# Mutational analysis of a minibinder against a DUF6378 domain-containing protein

The target is a DUF6378 domain-containing protein.

Target sequence: MNRKQILNEAEKCVCQDREQQYGAPENSFGAIASLWNSYIESYDMKLVSKDGIVCTLDAHDVGIMMCLFKVARIAGGQTKADNYIDLAGYAACAGEIACKGE

Starting binder sequence: NVFSGFSKEQKKDLKEIHKLMKEMFKALEDGNYEEAEKIAKKALKKAEKIQKKHKDDGDSAELLEQLLIFVEIIVFLVMIIARKNQ

This is the structural model for those sequences.
């Protein structure tokens, strides 16, 4: 599979399949962020900045963390095309959230 | 209650993962990095097994999948920290 095929598959996944099922990424990732924040809170865990401020995850954080997850799988030897397709898709979704209004 | 939508078996499996994660964080806090990495590998393997077990398990399967992905991300980060401190 070449780079054009990987990008085409990522576009299909995020623009056709995911958009039809879940809508825009900021909505579905926002719901995931709420779930992950609830998990942290319910088990007496806190996410804190280096300044000691308690933080919450947002939709953009979910997109970035999914990118990190796919990179970790690839670095661990899982070099199947699906991992790269997913990485490209999550990066596009995170980028749309961060660069909204550009 | 985070677990209200999960089956009895899903709740049992999540409690087992939570216990492993608590033990992992305790080892990390104590500076027992080799032990923390050992527990992290166990938690990762357990999370993957639970994911496969419940993949098609009713309306809550997708919610459980998202929780276990988060667990796997946390575990990967702890393994990196533990390896760097050995």
């Amino acid at each position: 599979m070449n780079r054009k095929q990987i990008l085409n598959e990522a576009e299909k996944c995020v623009c056709q399949d995911r958009e039809q099922q879940y809508g825009a990424p900021e909505n579905s990732f926002g719901a995931i962020a709420s779930l992950w924040n609830s998990y942290i809170e319910s088990y007496d865990m806190k996410l804190v900045s280096k300044d000691g401020i308690v933080c919450t995850l947002d939709a953009h954080d979910v997109g970035i963390m999914m990118c990190l997850f796919k990179v970790a799988r690839i670095a661990g030897g899982q070099t199947k095309a699906d991992n790269y397709i997913d990485l490209a898709g999550y990066a596009a979704c995170a980028g749309e959230i961060a660069c909204k209004g550009e | 209650n985070v677990f209200s939508g999960f089956s009895k078996e899903q709740k049992k499996d999540l409690k087992e993962i939570h216990k492993l994660m608590k033990e992992m964080f305790k080892a990390l806090e104590d500076g027992n990095y080799e032990e923390a990495e050992k527990i992290a590998k166990k938690a990762l393997k357990k999370a993957e097994k639970i994911q496969k077990k419940h993949k098609d398990d009713g309306d809550s399967a997708e919610l459980l999948e998202q929780l276990l992905i988060f667990v796997e991300i946390i575990v990967f980060l702890v393994m990196i920290i533990a390896r760097k401190n050995q």

All structures, and all judgments of whether a mutation helps or harms binding, are computed rather than measured.

## Trial 1: Q66N+L67M

Per the model, Q66N+L67M probably leaves recognition of the target about the same. The mutations shorten an amide side chain and replace a branched hydrophobic one with a flexible thioether, both in binder helix 3. Neither version is placed reliably on the target, so contacts cannot be compared. The starting sequence remains the working design.

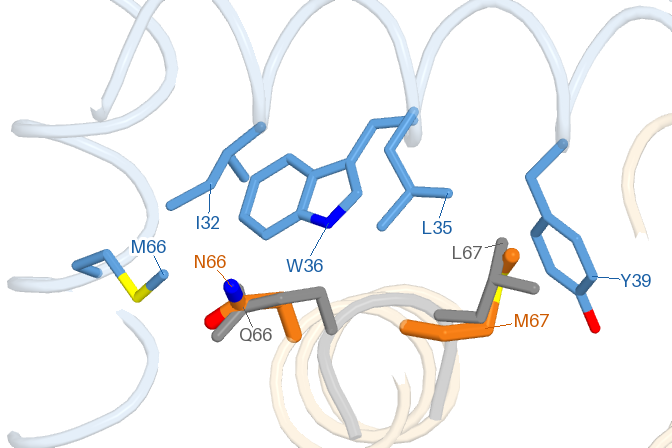
Q66N+L67M, with old side chains in gray, new ones in orange, and target Ile32, Leu35, Trp36, Tyr39 and Met66 in blue. The close-ups each come from a single predicted structure, whose polar contacts are dashed; only those that persist from model to model count as bonds in the text.

## Trial 2: E62F

For E62F, predicted binding is essentially unchanged from the working design. An aromatic ring replaces a negative charge in binder helix 3, but the binding mode is uncertain with either residue. The mutation is not kept.

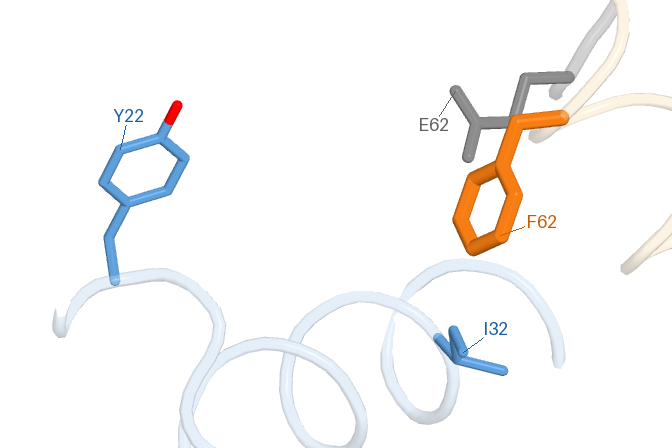
E62F with target Tyr22 and Ile32.

## Trial 3: F70L

In silico, F70L should have little effect on affinity. This position in binder helix 3 stays hydrophobic while losing its ring. With no dependable complex before or after, the result says little about which side chain an established interface would prefer. Phe70 stays.

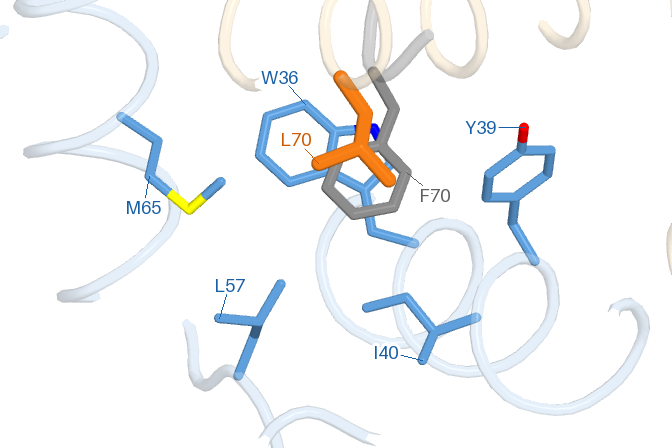
F70L with target Trp36, Tyr39, Ile40, Leu57 and Met65.

## Trial 4: I69Y+I81L

With I69Y+I81L in place, the binder is predicted to roughly match the working design. One isoleucine in binder helix 3 becomes a larger, hydroxyl-bearing aromatic, and another changes only its branching. Placement on the target remains unresolved, and both mutations are dropped.

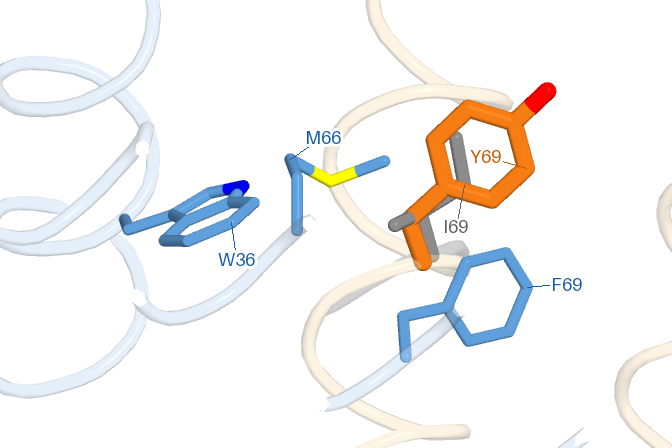
I69Y with target Trp36, Met66 and Phe69.

## Trial 5: Q66H

After Q66H, the binder is expected to bind much as before. Histidine offers a different hydrogen-bonding group in binder helix 3, but no reliable contacts emerge. The working design retains Gln66.

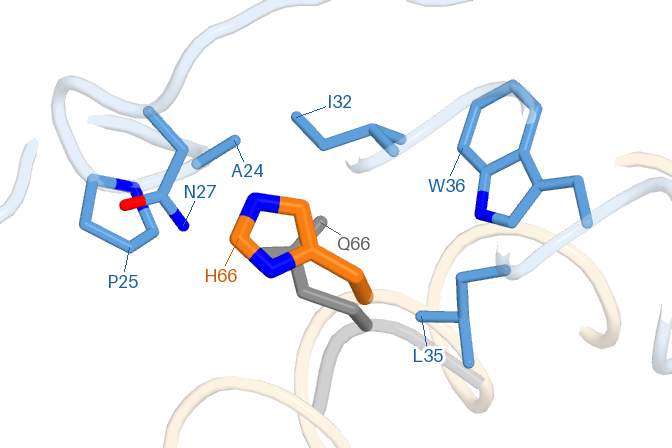
Q66H with target Ala24, Pro25, Asn27, Ile32, Leu35 and Trp36.

## Trial 6: L67F

L67F makes predicted binding weaker. Phenylalanine adds a bulky, rigid ring to binder helix 3, but neither version docks convincingly, so contacts cannot explain the decline. Leu67 is retained.

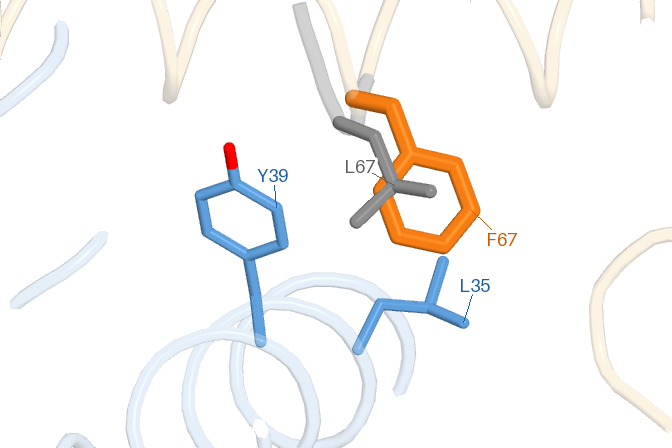
L67F with target Leu35 and Tyr39.

## Trial 7: F6L+L14M

Per the model, F6L+L14M probably enhances recognition of the target. The previously uncertain complex now has a defined arrangement, in which Met14 of binder helix 1 rests against target Tyr39. Leu6, in a binder loop, makes no consistent contact with the target.

Flexible methionine often fits well against aromatic rings, which may contribute here. Neither mutation is tested alone, however, so the gain belongs to the pair. Both enter the working design.

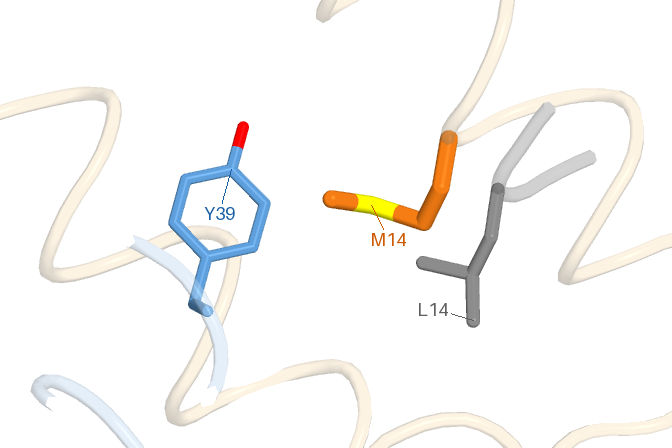
L14M with target Tyr39.

## Trial 8: I73V

For I73V, predicted binding is improved relative to the working design. In binder helix 3, Ile73 contacts target Met65 and Phe69. Val73 keeps both partners and adds target Leu68.

Valine preserves the β-branched, hydrophobic character of isoleucine with one carbon fewer. Its wider set of partners suggests that the smaller side chain lets the helices settle together more closely. I73V is carried forward.

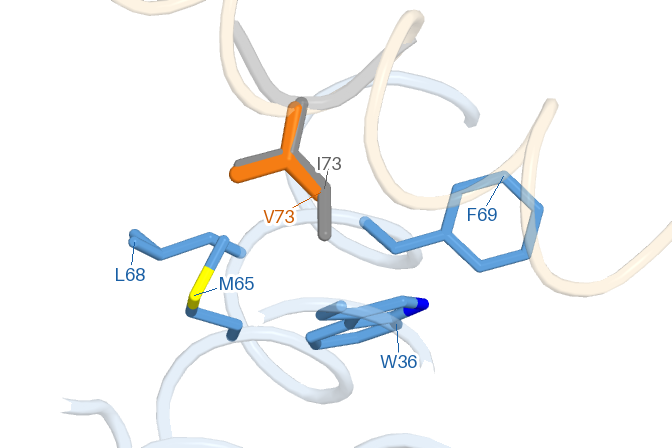
I73V with target Trp36, Met65, Leu68 and Phe69.

## Trial 9: M21S+I69F

In silico, M21S+I69F should lower affinity sharply. In the working design, Met21 of helix 1 only grazes target Tyr39 and Tyr43, while Ile69 of helix 3 nestles against target Trp36, Met66 and Phe69. The variant can no longer be placed reliably.

A phenyl ring may crowd that hydrophobic patch, and serine removes nonpolar surface from binder helix 1. The two effects cannot be separated, and neither mutation is kept.

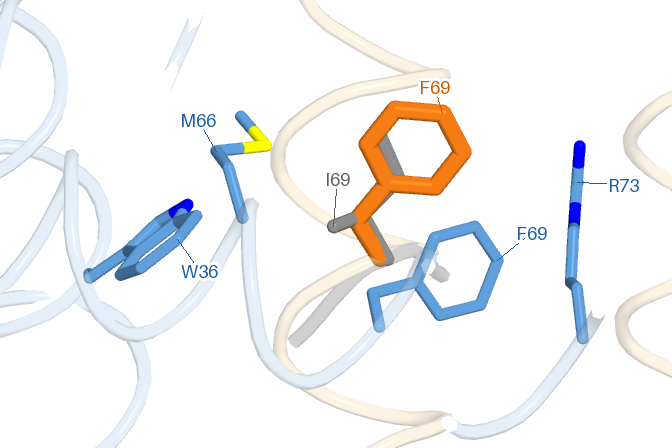
I69F with target Trp36, Met66, Phe69 and Arg73.

## Trial 10: F76E

With F76E in place, the binder is predicted to fall far short of the working design. Phe76 in binder helix 3 covers target Val71, Ala72 and Ala75, whereas the glutamate variant has no dependable binding mode. These small nonpolar target residues plausibly suit a broad ring and offer little compensation for burying a charge. Phe76 stays.

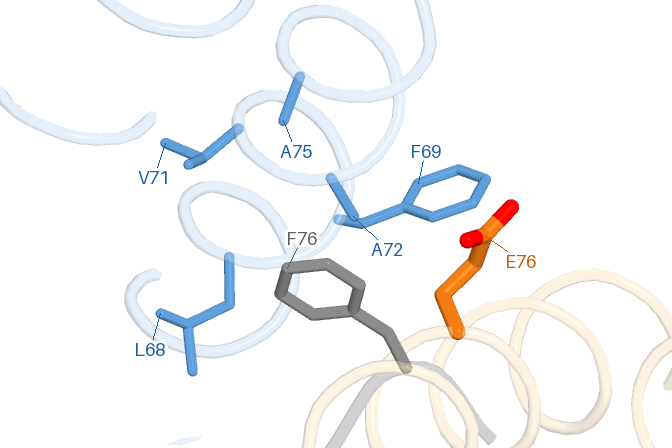
F76E with target Leu68, Phe69, Val71, Ala72 and Ala75.

## Trial 11: Q66A

After Q66A, the binder is expected to bind more loosely. Gln66 in binder helix 3 lies against target Ile32 and Leu35 and forms a backbone hydrogen bond to target Trp36. Alanine preserves the hydrogen bond but loses the packing.

The likely cost is reach: although glutamine has a polar tip, its methylene groups can contact hydrophobic neighbors that a methyl group cannot. The mutation is dropped.

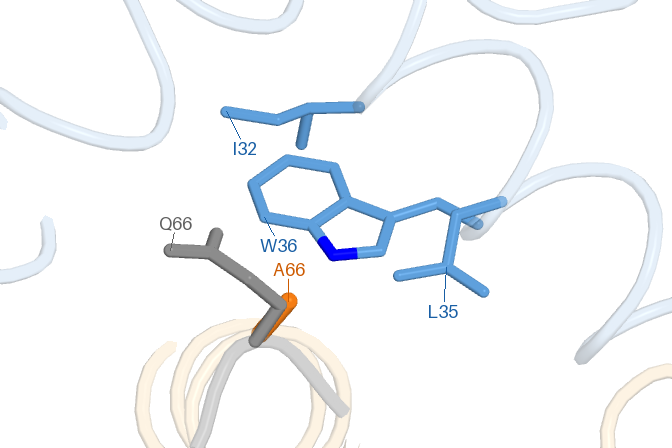
Q66A with target Ile32, Leu35 and Trp36.

## Trial 12: I69L

I69L makes predicted binding much weaker. Binder Ile69 fits against target Trp36, Met66 and Phe69, but with leucine the whole complex becomes uncertain.

Because the two side chains are isomers of similar hydrophobicity, shape is the probable cause. A need for the shape of isoleucine also fits the loss with M21S+I69F, while the neutral I69Y+I81L result comes from a binder with no defined interface to lose. Ile69 is retained.

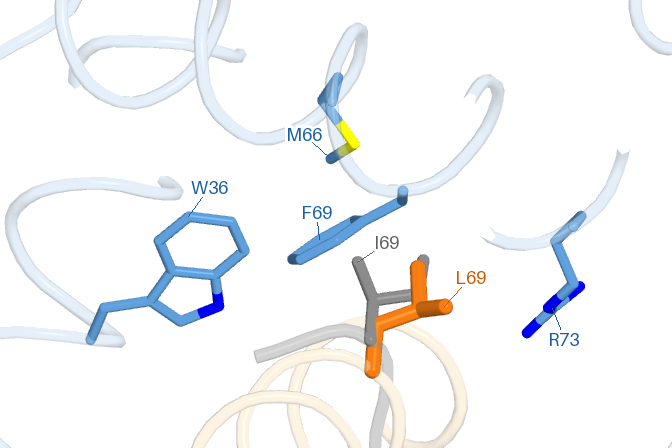
I69L with target Trp36, Met66, Phe69 and Arg73.

## Trial 13: E72P

Per the model, E72P probably impairs recognition severely. Binder Glu72 leans on target Phe69 and forms a salt bridge with target Arg73, whereas the proline variant finds no reliable placement.

Proline removes the charge and, lacking a backbone amide hydrogen, may also distort helix 3 where it meets the target. Either effect could account for the loss. The working design keeps Glu72.

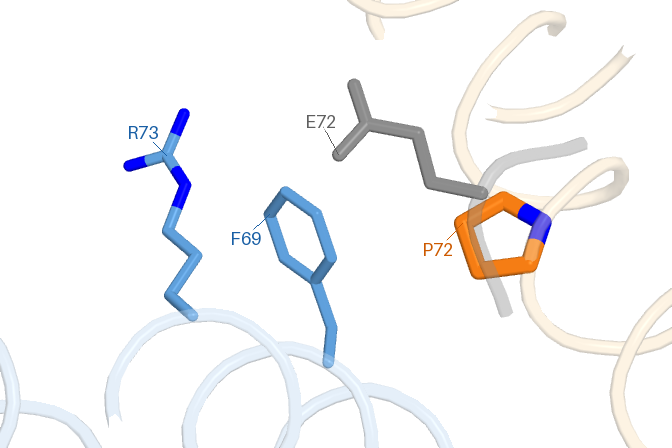
E72P with target Phe69 and Arg73.

## Trial 14: L67M+F70Y

For L67M+F70Y, predicted binding is greatly weakened relative to the working design. In binder helix 3, Leu67 contacts target Leu35 and Tyr39, and Phe70 sits among target Trp36, Tyr39, Ile40 and Met65. The variant yields no trustworthy complex.

The added tyrosine hydroxyl may lack room or a partner in this largely nonpolar pocket, and methionine may fit less snugly than leucine. Neither mutation is isolated, and both are discarded.

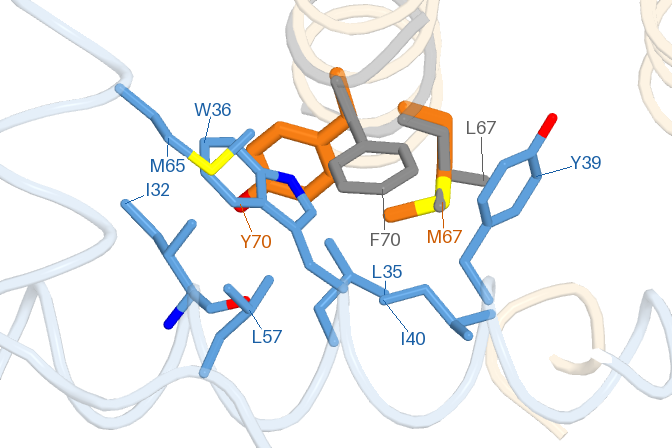
L67M+F70Y laid onto the earlier design's pose, with target Ile32, Leu35, Trp36, Tyr39, Ile40, Leu57 and Met65.

## Trial 15: F70W

In silico, F70W should reduce affinity substantially. The fit of binder Phe70 against target Trp36, Tyr39, Ile40 and Met65 gives way to an unresolved binding mode.

The pocket probably has little space beyond that needed for a phenyl ring. This reading agrees with the loss for L67M+F70Y and does not conflict with the smaller F70L, which is neutral in the starting sequence. Phe70 stays.

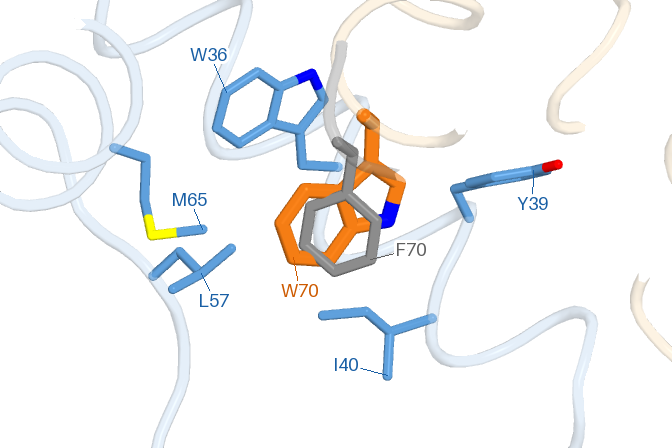
F70W with target Trp36, Tyr39, Ile40, Leu57 and Met65.

## Trial 16: I17P

With I17P in place, the binder is predicted to outperform the working design by a wide margin. Ile17 in binder helix 1 only brushes target Tyr39 and Tyr43, and Pro17 keeps just the faint contact with Tyr43. Elsewhere, Gln51 in binder helix 2 gains a hydrogen bond to target Arg73, while binder Met14 loses its packing against target Tyr39.

The local contacts do not explain so large a gain. Proline may bend helix 1 and shift how the binder sits on the target, which would fit the changes at other positions. I17P joins the working design.

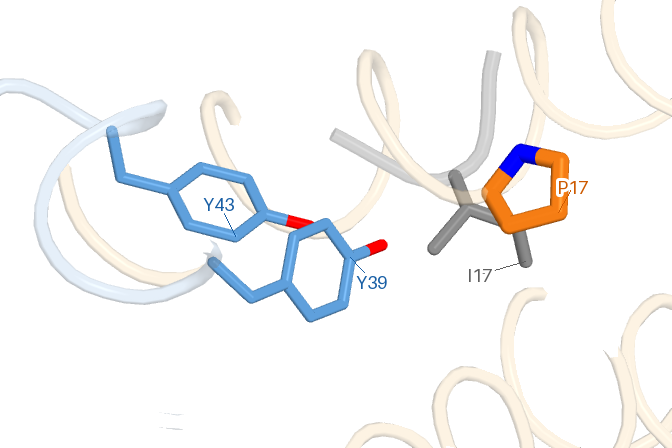
I17P with target Tyr39 and Tyr43.

## Final design: F6L+L14M+I17P+I73V

The best design overall carries F6L+L14M+I17P+I73V. It is predicted to bind far better than the starting sequence, and its interface is modelled with confidence.

Final binder sequence: NVFSGLSKEQKKDMKEPHKLMKEMFKALEDGNYEEAEKIAKKALKKAEKIQKKHKDDGDSAELLEQLLIFVEVIVFLVMIIARKNQ

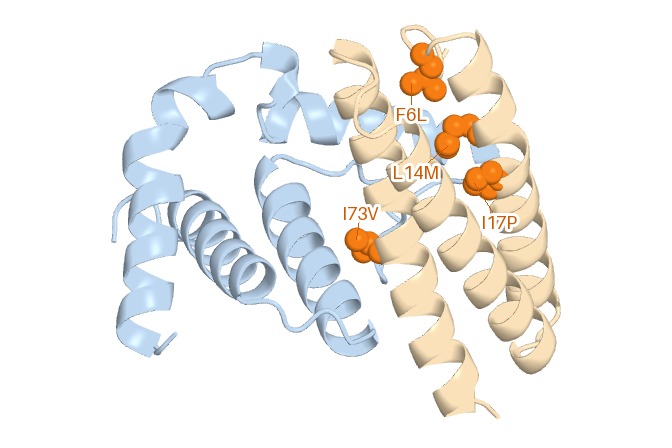
The whole final complex, with the target in pale blue, the binder in pale orange and side chains that differ from the start as orange spheres.

## What the target wants from a binder

The predictions favor a closely fitted, mostly hydrophobic face on binder helix 3, set against the target's helices. At its center, they favor β-branched Ile69 against target Trp36, Met66 and Phe69, the plain ring of Phe70 among target Trp36, Tyr39, Ile40 and Met65, and compact Val73 against target Met65, Leu68 and Phe69. On either side, binder Gln66 supplies the length to reach target Ile32 and Leu35, and binder Phe76 provides a nonpolar cover for target Val71, Ala72 and Ala75. The binder's aliphatic Leu63, Leu67 and Val71 extend this face across target Leu35 and Tyr39.

Target Arg73 takes polar partners, a salt bridge from binder Glu72 and a hydrogen bond from binder Gln51. Binder loop residues Val2 and Phe3, with His18, Met21, Lys22 and Phe25 of helix 1, together cover target Ser38, Tyr39, Ser42, Tyr43 and Met45, although their individual contributions are not isolated.

The predictions argue against reshaping binder Ile69, enlarging Phe70, truncating Gln66 to alanine, placing an acid at position 76 or introducing proline at position 72. Proline is nevertheless strongly favored at binder position 17, at the edge of the interface, so its effect depends on where it sits. Mutations that appear neutral before a binding mode is defined should not be assumed harmless once the interface forms.